Antibody substitutions against a Flavobacterium Hpt domain

The target is an Hpt domain-containing protein from Flavobacterium sp.: MAINYNLAKVFALADGDTDFVLKIARIFVEDVPKDLKELEKAIKQKKYEEAFLFAHKIKPSLELFGMLITHDDIILIESWAQLKGKRKEIAATFDSIKIQIGKAIKEIKKDYSIQ

The starting antibody Fv, with VH and VL each numbered sequentially, is: VH: QVQLLQGGAGLLKPSETLSLTCAVYGGYFRLYIWSWIRQPPGKGLEWIGEIRHNGRTNYNPSLESRISISVDTSKNQVFLRVRFVTAADTAVYFCSGRGILTPSYDALGIWGQGTMVTVSS VL: DIVMTQSPLSLPVTPGEPASISCRSSQSLVSSDGYSNLVWYLQKPGQAPHLLIYLASFRESGVPGRFSGSGSGTDFTLKISRVEVEDVGVYYCMQKGEGLFTFGQGTKLEIK

Structure prediction before any mutation:
């Protein structure tokens, strides 16, 4: 049983199609880390529009994979970008997101045999 | 990439039922919310309604009494029916999709080629 | 319930010059996460509309950098920094709110 993600919503979309579940898992594993790298870069450079965009892009994937705490943290990143905050205000929140996504990716790769 | 190919009726008489089909090719039918939009000749765009892969619909209230949108998820097809057509229903009809996992998830990101429907007077 | 009003409705432009199109909503389009759900489309002659700008200011993939969107709340602008002949067509703004999509009337951009 996975601790760091929950596929109930993915299973509802799949309606018994197990190949679809694997495809969605691959999309998460491939796309979310790339978007997270871009988000990290945007935060460091105080590119607030880019930070909002990548946080906004990651958000539906976190909801779909049942990562509710991480989803709430990504909303804090969106708000920080909108308010044009200081990097030190959001650093701990971003580090938490990075850790939680990293844990979920490792579990998904193991559970679905993804390189 | 996801592609939309439209088919269905071109010429109708008043009071008939308009029936249109949108076939979805490529990827991930279940990751989109599908819409129908129409455009009378020389006029602007009017959203008709949308449907999710599970059959749940949301219609434009001004048209709701006459329209039905449905899906066949096993065939990746979306359908529009408009009952009791009049000359006012003459328009180009578009199907469109919005992806739920993109940052543009509230925008109509992919569009079919359009189907001209003429209702005789 | 939300009315989207575009200005101008017709916009003749010389190639190479800038263009600006206004869209005004009857109600604020600011969502719970603070951004405005305003979208711009271009419908080239004989084609379906295609997505240009979403969330008021973000370009869709493949859209040239000469297109930019701005605004928040009720007042929005699409700008083309240097109009090219392939930019002709009808520009529509659109909002999504309360489960309903509403388009502006369109702005026809033409070459003088």
């Amino acid at each position: 049983m996975a601790i760091n993600y929950n596929l109930a919503k993915v299973f509802a979309l799949a309606d018994g199609d197990t190949d679809f579940v694997l495809k969605i898992a691959r999309i998460f594993v491939e796309d979310v880390p790339k978007d997270l790298k871009e988000l990290e870069k945007a935060i460091k450079q105080k590119k607030y529009e880019e930070a909002f965009l990548f946080a906004h892009k990651i958000k539906p994937s976190l909801e779909l994979f049942g990562m509710l705490i991480t989803h709430d943290d990504i909303i804090l990143i969106e708000s920080w970008a909108q308010l044009k905050g200081k990097r030190k205000e959001i650093a701990a929140t971003f580090d938490s997101i990075k850790i939680q996504i990293g844990k979920a990716i490792k579990e998904i790769k193991k559970d679905y045999s993804i390189q | 990439q996801v592609q939309l190919l439209q088919g269905g009726a071109g010429l109708l008489k008043p009071s008939e039922t308009l029936s249109l089909t949108c076939a979805v090719y490529g990827g991930y039918f279940r990751l989109y919310i599908w819409s129908w939009i129409r455009q009378p000749p020389g006029k602007g765009l009017e959203w008709i309604g949308e449907i999710r892969h599970n059959g749940r619909t949301n219609y434009n209230p001004s048209l709701e009494s006459r329209i039905s949108i449905s899906v066949d998820t096993s065939k990746n097809q979306v359908f529009l029916r408009v009952r009791f057509v009049t000359a006012a229903d003459t328009a180009v009809y578009f199907c469109s999709g919005r992806g739920i996992l993109t940052p543009s998830y509230d925008a109509l990101g992919i569009w079919g080629q359009g189907t001209m429907v003429t209702v005789s007077s | 319930d939300i009315v989207m009003t575009q200005s101008p409705l017709s916009l003749p432009v010389t190639p190479g010059e800038p263009a600006s199109i206004s869209c005004r909503s009857s109600q604020s389009l600011v969502s719970s996460d603070g951004y405005s759900n305003l979208v711009w489309y271009l419908q080239k002659p004989g084609q379906a509309p295609h997505l240009l700008i979403y969330l008021a200011s973000f370009r869709e993939s493949g859209v040239p950098g000469r297109f930019s969107g701005s605004g928040s709340g009720t007042d929005f602008t699409l700008k083309i920094s240097r109009v090219e002949v392939e930019d002709v067509g009808v520009y529509y703004c659109m909002q999504k709110g309360e489960g309903l999509f509403t388009f502006g009337q369109g702005t026809k951009l033409e070459i003088k």

All structures and effects described here are computed, and none has been measured in the laboratory.

1. Problem: What does VL D33N, in CDR-L1, do to the starting design? Solution: Predicted affinity rises. The aspartate forms a salt bridge with target K59 but also lies near the like charge of E78. Asparagine gives up the bridge and rests against target F52 and E78, while the VH P103 backbone gains a hydrogen bond to target H56. Relieving the repulsion probably outweighs the lost bridge. This candidate becomes the parent sequence.

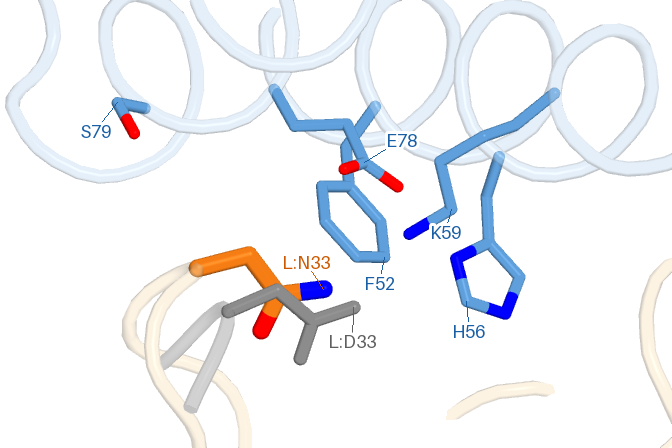
VL D33N near target F52, K59 and E78, with the old side chain gray, the new one orange and target residues blue. Dashes in these pictures mark polar contacts in a single prediction; a bond that most other predictions lack is treated as absent in the text.

2. Problem: How does VL F58V, in CDR-L2, compare with the parent sequence? Solution: It scores about the same. Phenylalanine covers target E49, F52 and L53, whereas valine reaches only L53, and nearby packing thins too. The contacts do not explain why this costs so little. VL F58 stays.

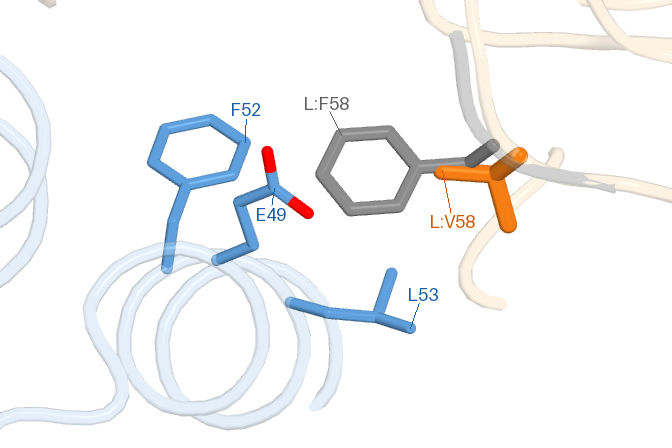
VL F58V with target E49, F52 and L53.

3. Problem: What follows from VH R30L/H53W, in CDR-H1 and CDR-H2? Solution: Predicted affinity falls. Leucine keeps the arginine's packing on target L13 and F20 but loses A14, including a hydrogen bond to its backbone. Tryptophan still touches target L13, without the histidine's bond to that backbone. Either polar loss could be responsible, and neither substitution is kept.

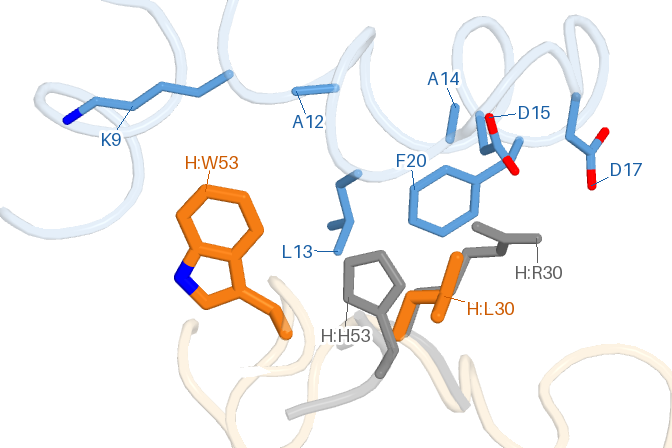
VH R30L/H53W with target L13, A14 and F20.

4. Problem: What is the effect of VH Y105S, in CDR-H3? Solution: It is computed to be unfavorable. Tyrosine hydrogen-bonds to target H56 and lies against H56 and P60, while serine, probably too short, makes no lasting contact. New packing by VH L101 on target L64 and VL Y35 on target H56 does not compensate, so the tyrosine remains.

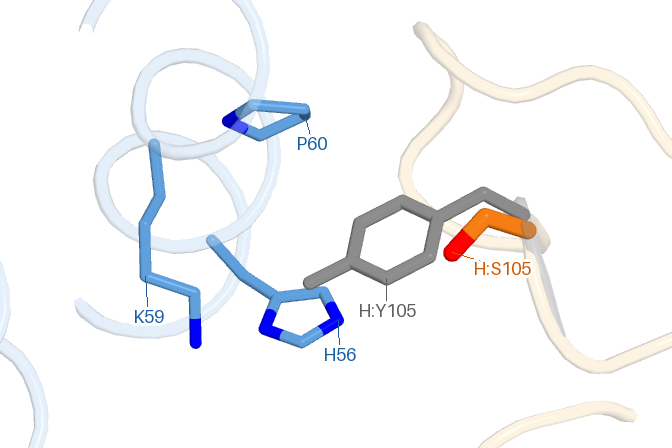
VH Y105S with target H56, K59 and P60.

5. Problem: How does VH Y28S, in CDR-H1, fare together with VL N33D? Solution: The candidate scores far below the parent sequence and is dropped. Beforehand, the tyrosine leans on target K23 and the asparagine on F52 and E78; afterward, the antibody cannot be placed reliably. Lost packing and a restored negative charge near target E78 may both contribute.

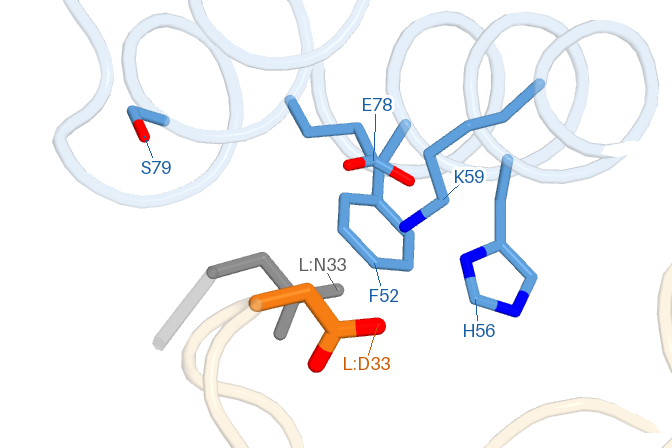
VL N33D with target F52, K59 and E78.

6. Problem: What happens with VH Y105T and the framework substitution VL Y54L? Solution: Predicted affinity decreases sharply. In the parent sequence, VH Y105 engages target H56 and P60, and VL Y54 touches target L53. With both rings removed, the modelled complex is too uncertain to show which loss matters more. Both tyrosines are retained.

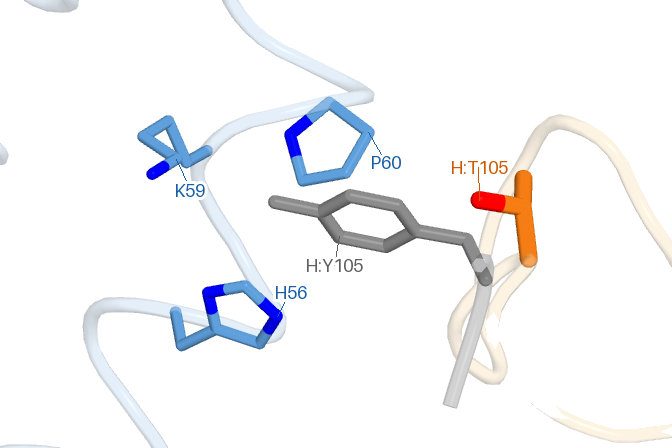
VH Y105T with target H56, K59 and P60.

7. Problem: What comes of VL Y35F/L55N, in CDR-L1 and CDR-L2? Solution: The pair is expected to reduce affinity greatly. The original tyrosine meets target F52 and Q82, and the leucine meets F52 and H56. No dependable binding arrangement emerges for the candidate, which is discarded. The missing hydroxyl or a polar amide beside target F52 could be the cause.

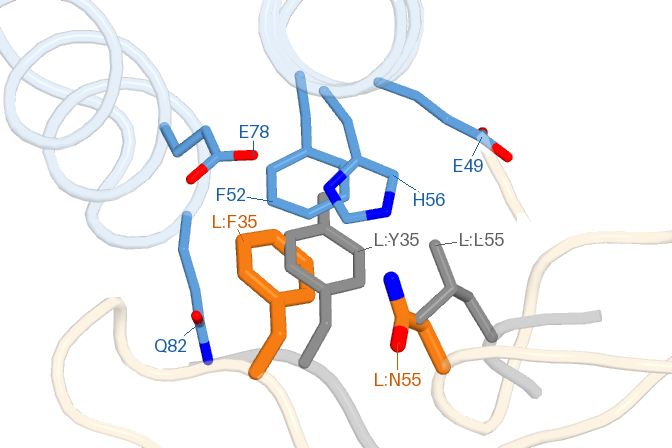
VL Y35F/L55N with target F52, H56 and Q82.

8. Problem: How does VH Y105I compare with the parent sequence? Solution: It scores far lower. Isoleucine keeps none of the tyrosine's contacts with target H56 and P60, and the bond from the VH P103 backbone to H56 also disappears. Hydrophobic bulk alone seems a poor substitute for a group that can hydrogen-bond to the histidine. The parent sequence stands.

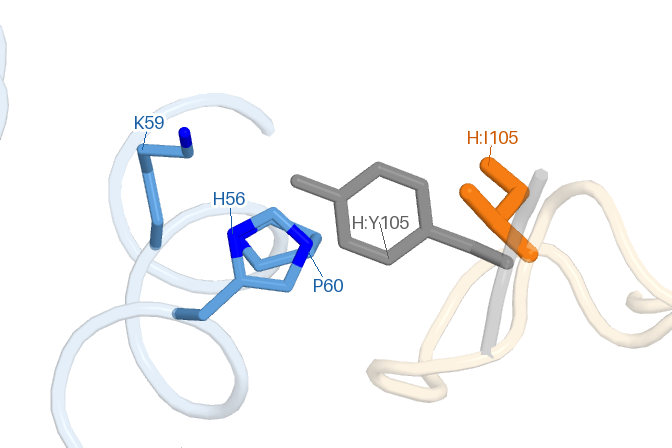
VH Y105I with target H56, K59 and P60.

9. Problem: What does VH R30I do by itself? Solution: Predicted affinity falls steeply, and the candidate is set aside. Isoleucine touches target L13 and F20 but loses the packing and backbone hydrogen bond at A14. A new bond from VH Y105 to target K59 does not offset this. The site appears to need a hydrogen-bond donor as well as nonpolar surface.

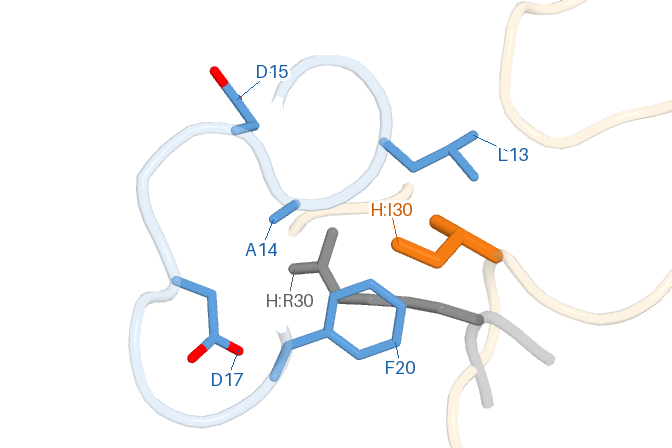
VH R30I with target L13, A14 and F20.

10. Problem: What is the result of VH Y28L/P103A, in CDR-H1 and CDR-H3? Solution: Predicted affinity increases. Leucine keeps the tyrosine's contact with target K23 and adds F20, a natural partner for an aliphatic side chain. Alanine sits against target L53 and K57 as proline does, though without the backbone bond to H56. The added packing may explain the gain, but neither substitution is tested alone. Both enter the parent sequence.

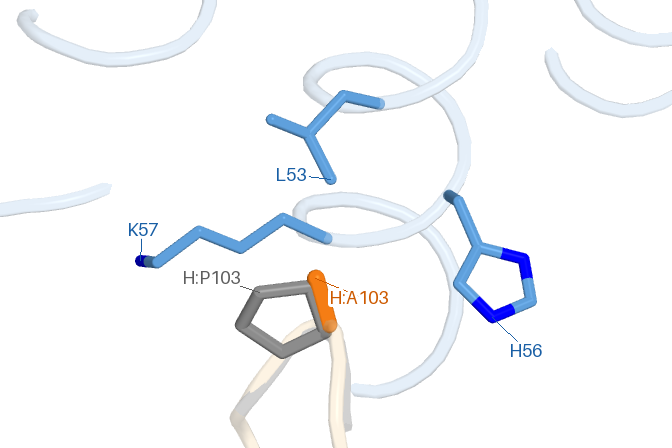
VH P103A with target L53, H56 and K57.

11. Problem: What do VL S57K/L100R, in CDR-L2 and CDR-L3, bring? Solution: Predicted affinity is essentially unchanged. Neither original residue holds a steady contact. The lysine reaches target E49 and forms a salt bridge, while the arginine finds no partner. The bridge may be worth little, or the arginine may cancel its benefit. The pair is not adopted.

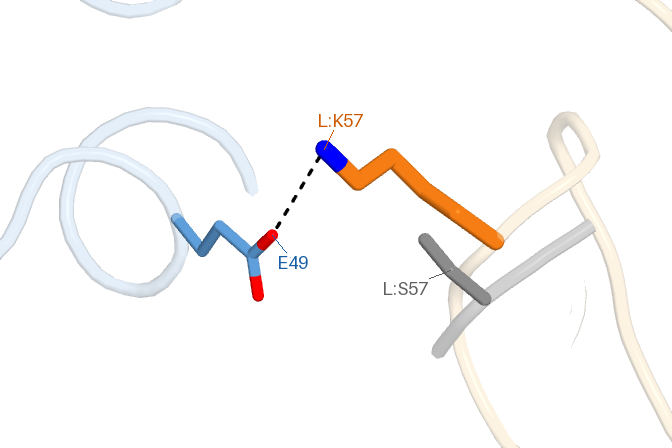
VL S57K with target E49.

12. Problem: How does VL Y35L fare? Solution: It is computed to be unfavorable and is not kept. In the current parent sequence, the tyrosine touches both target F52 and H56, but leucine reaches only F52. The VL N33 backbone gains a hydrogen bond to target Q82, yet the ring's wider reach seems to matter more.

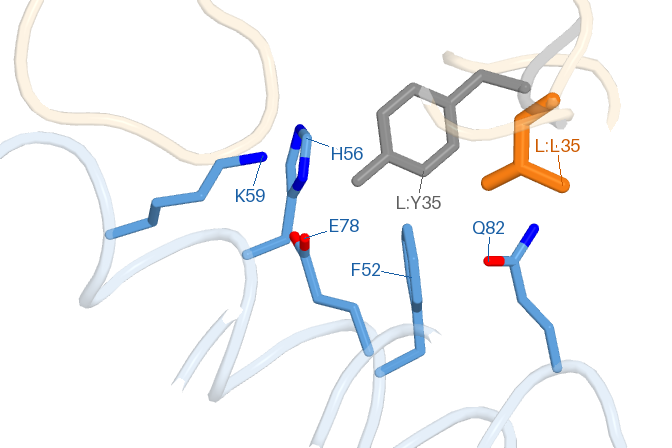
VL Y35L with target F52, H56 and Q82.

13. Problem: What is the effect of VH L28S/Y105S? Solution: The candidate scores below the parent sequence. Serine at VH 28 only grazes target F20 and K23, where leucine packs, and serine at VH 105 loses the contact with target H56. Both losses plausibly contribute, despite a new bond from the VL G34 backbone to target Q82. Neither serine is carried forward.

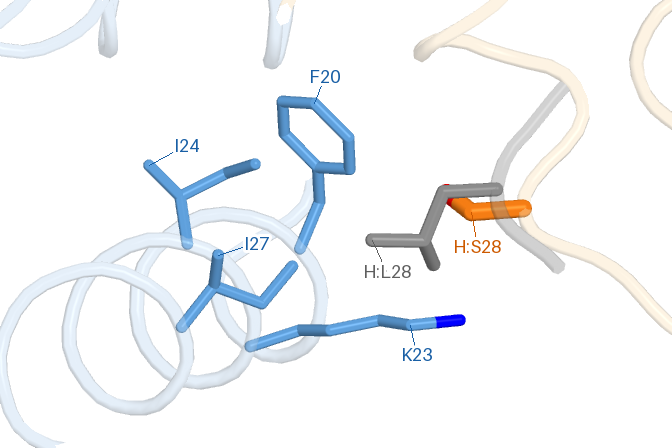
VH L28S with target F20, K23 and I24.

14. Problem: What happens with VH R30S? Solution: Predicted affinity decreases. Here the arginine bonds to the backbone of target L13 and A14, lies along both and F20, and forms a salt bridge with D17. Serine preserves only the L13 bond and the F20 contact. That surviving bond may be why it costs less than isoleucine does. VH R30 stays.

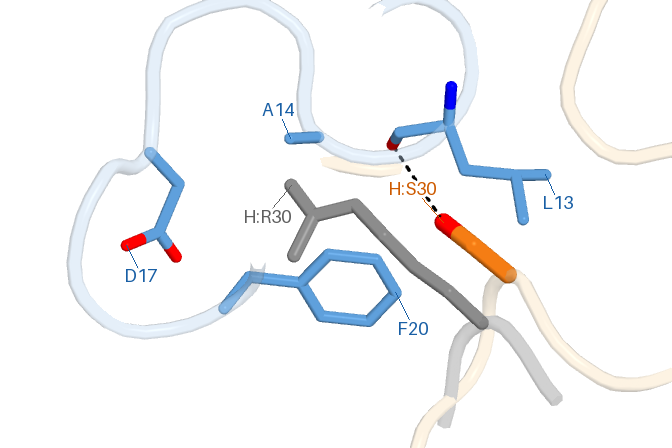
VH R30S with target L13, A14, D17 and F20.

15. Problem: What follows from VH R30F combined with VL L55H? Solution: The combination is expected to reduce affinity substantially and is rejected. The antibody settles differently, with phenylalanine against target F20, K23, I24 and I27, and the arginine's bonds to L13, A14 and D17 gone. Histidine loses the leucine's faint touch on target F52 and H56. Losing the arginine's anchoring is a likely cause, though the histidine may share the blame.

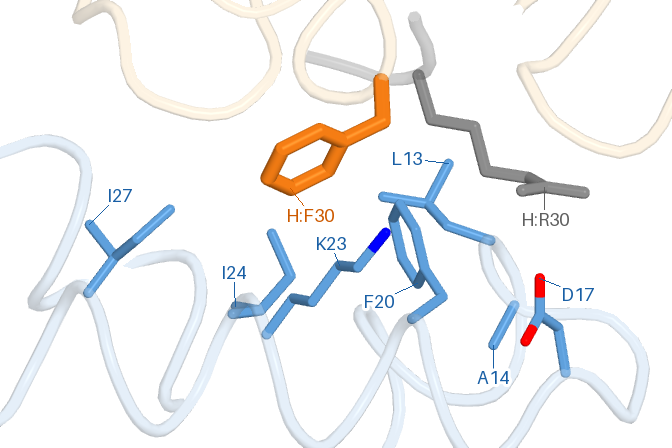
VH R30F with target L13, D17, F20 and I24.

16. Problem: How does VH Y105D fare alongside VL S57K? Solution: The candidate scores above the parent sequence and replaces it. The tyrosine by now only packs against target H56, whereas aspartate both packs and hydrogen-bonds, as suits a carboxylate beside a histidine. The lysine again bridges to target E49, which serine does not reach. Since the lysine brings no net gain in candidate 11, aspartate may be the larger contributor, but it is never tested alone.

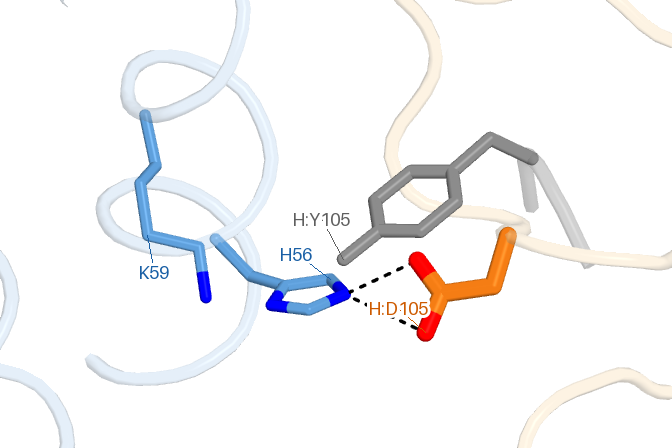
VH Y105D with target H56 and K59.

17. Problem: What comes of VH L28W together with VL N33L? Solution: Predicted affinity falls. Tryptophan keeps target F20 and K23 but trades I24 for I27. The VL leucine leaves target F52 for E78 and gains a backbone bond to Q82, while VL F58 loses target E49. An oversized ring or a nonpolar group beside a glutamate could account for the decline. Neither is retained.

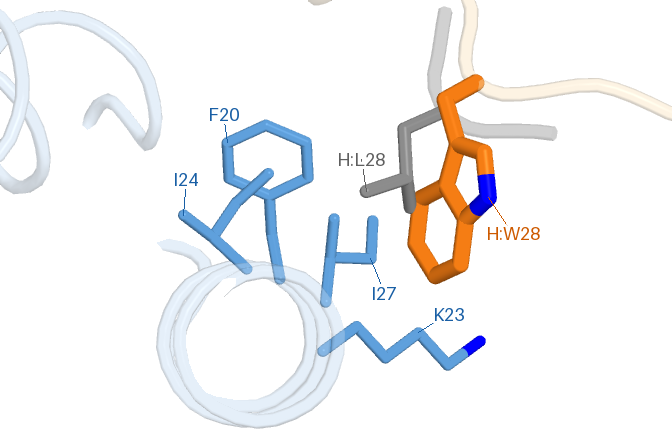
VH L28W with target F20, K23, I24 and I27.

The best design is candidate 16, which carries VH Y28L/P103A/Y105D and VL D33N/S57K and is predicted to bind far better than the starting antibody: VH: QVQLLQGGAGLLKPSETLSLTCAVYGGLFRLYIWSWIRQPPGKGLEWIGEIRHNGRTNYNPSLESRISISVDTSKNQVFLRVRFVTAADTAVYFCSGRGILTASDDALGIWGQGTMVTVSS VL: DIVMTQSPLSLPVTPGEPASISCRSSQSLVSSNGYSNLVWYLQKPGQAPHLLIYLAKFRESGVPGRFSGSGSGTDFTLKISRVEVEDVGVYYCMQKGEGLFTFGQGTKLEIK

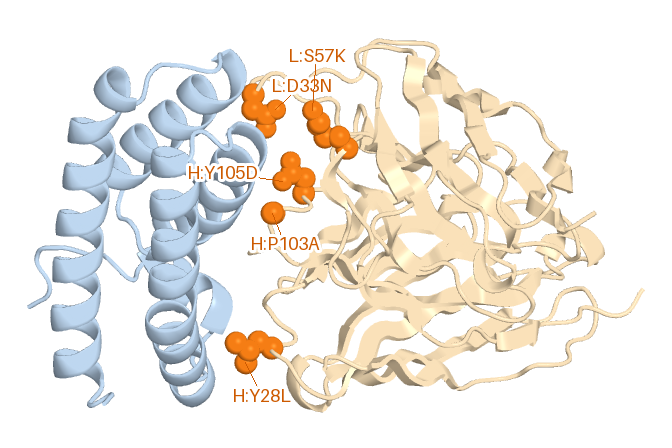
The final complex, with the target pale blue, the binder pale orange and side chains that differ from the start as orange spheres.

Around target L13, A14 and F20, the predictions favor arginine at VH 30, which combines packing with hydrogen bonds to the target backbone. Beside it, leucines at VH 28 and 31 cover target F20 and I24, and VH H53 touches target L13. Target H56 is best served by a side chain at VH 105 that can reach and hydrogen-bond to it, such as aspartate or tyrosine. Nearby, VH L101 covers target P60 and L64, and VH A103 meets target K57.

Around target F52 and L53, the predictions favor neutral asparagine at VL 33 and tyrosine at VL 35, supported by VL Y54. VL 58 accepts phenylalanine or valine, and VL K57 pairs with target E49, although its separate value is uncertain. The choices to avoid are hydrophobic or short replacements for VH R30, serine or isoleucine at VH 105, leucine at VL 35, and a negative charge at VL 33 next to target E78.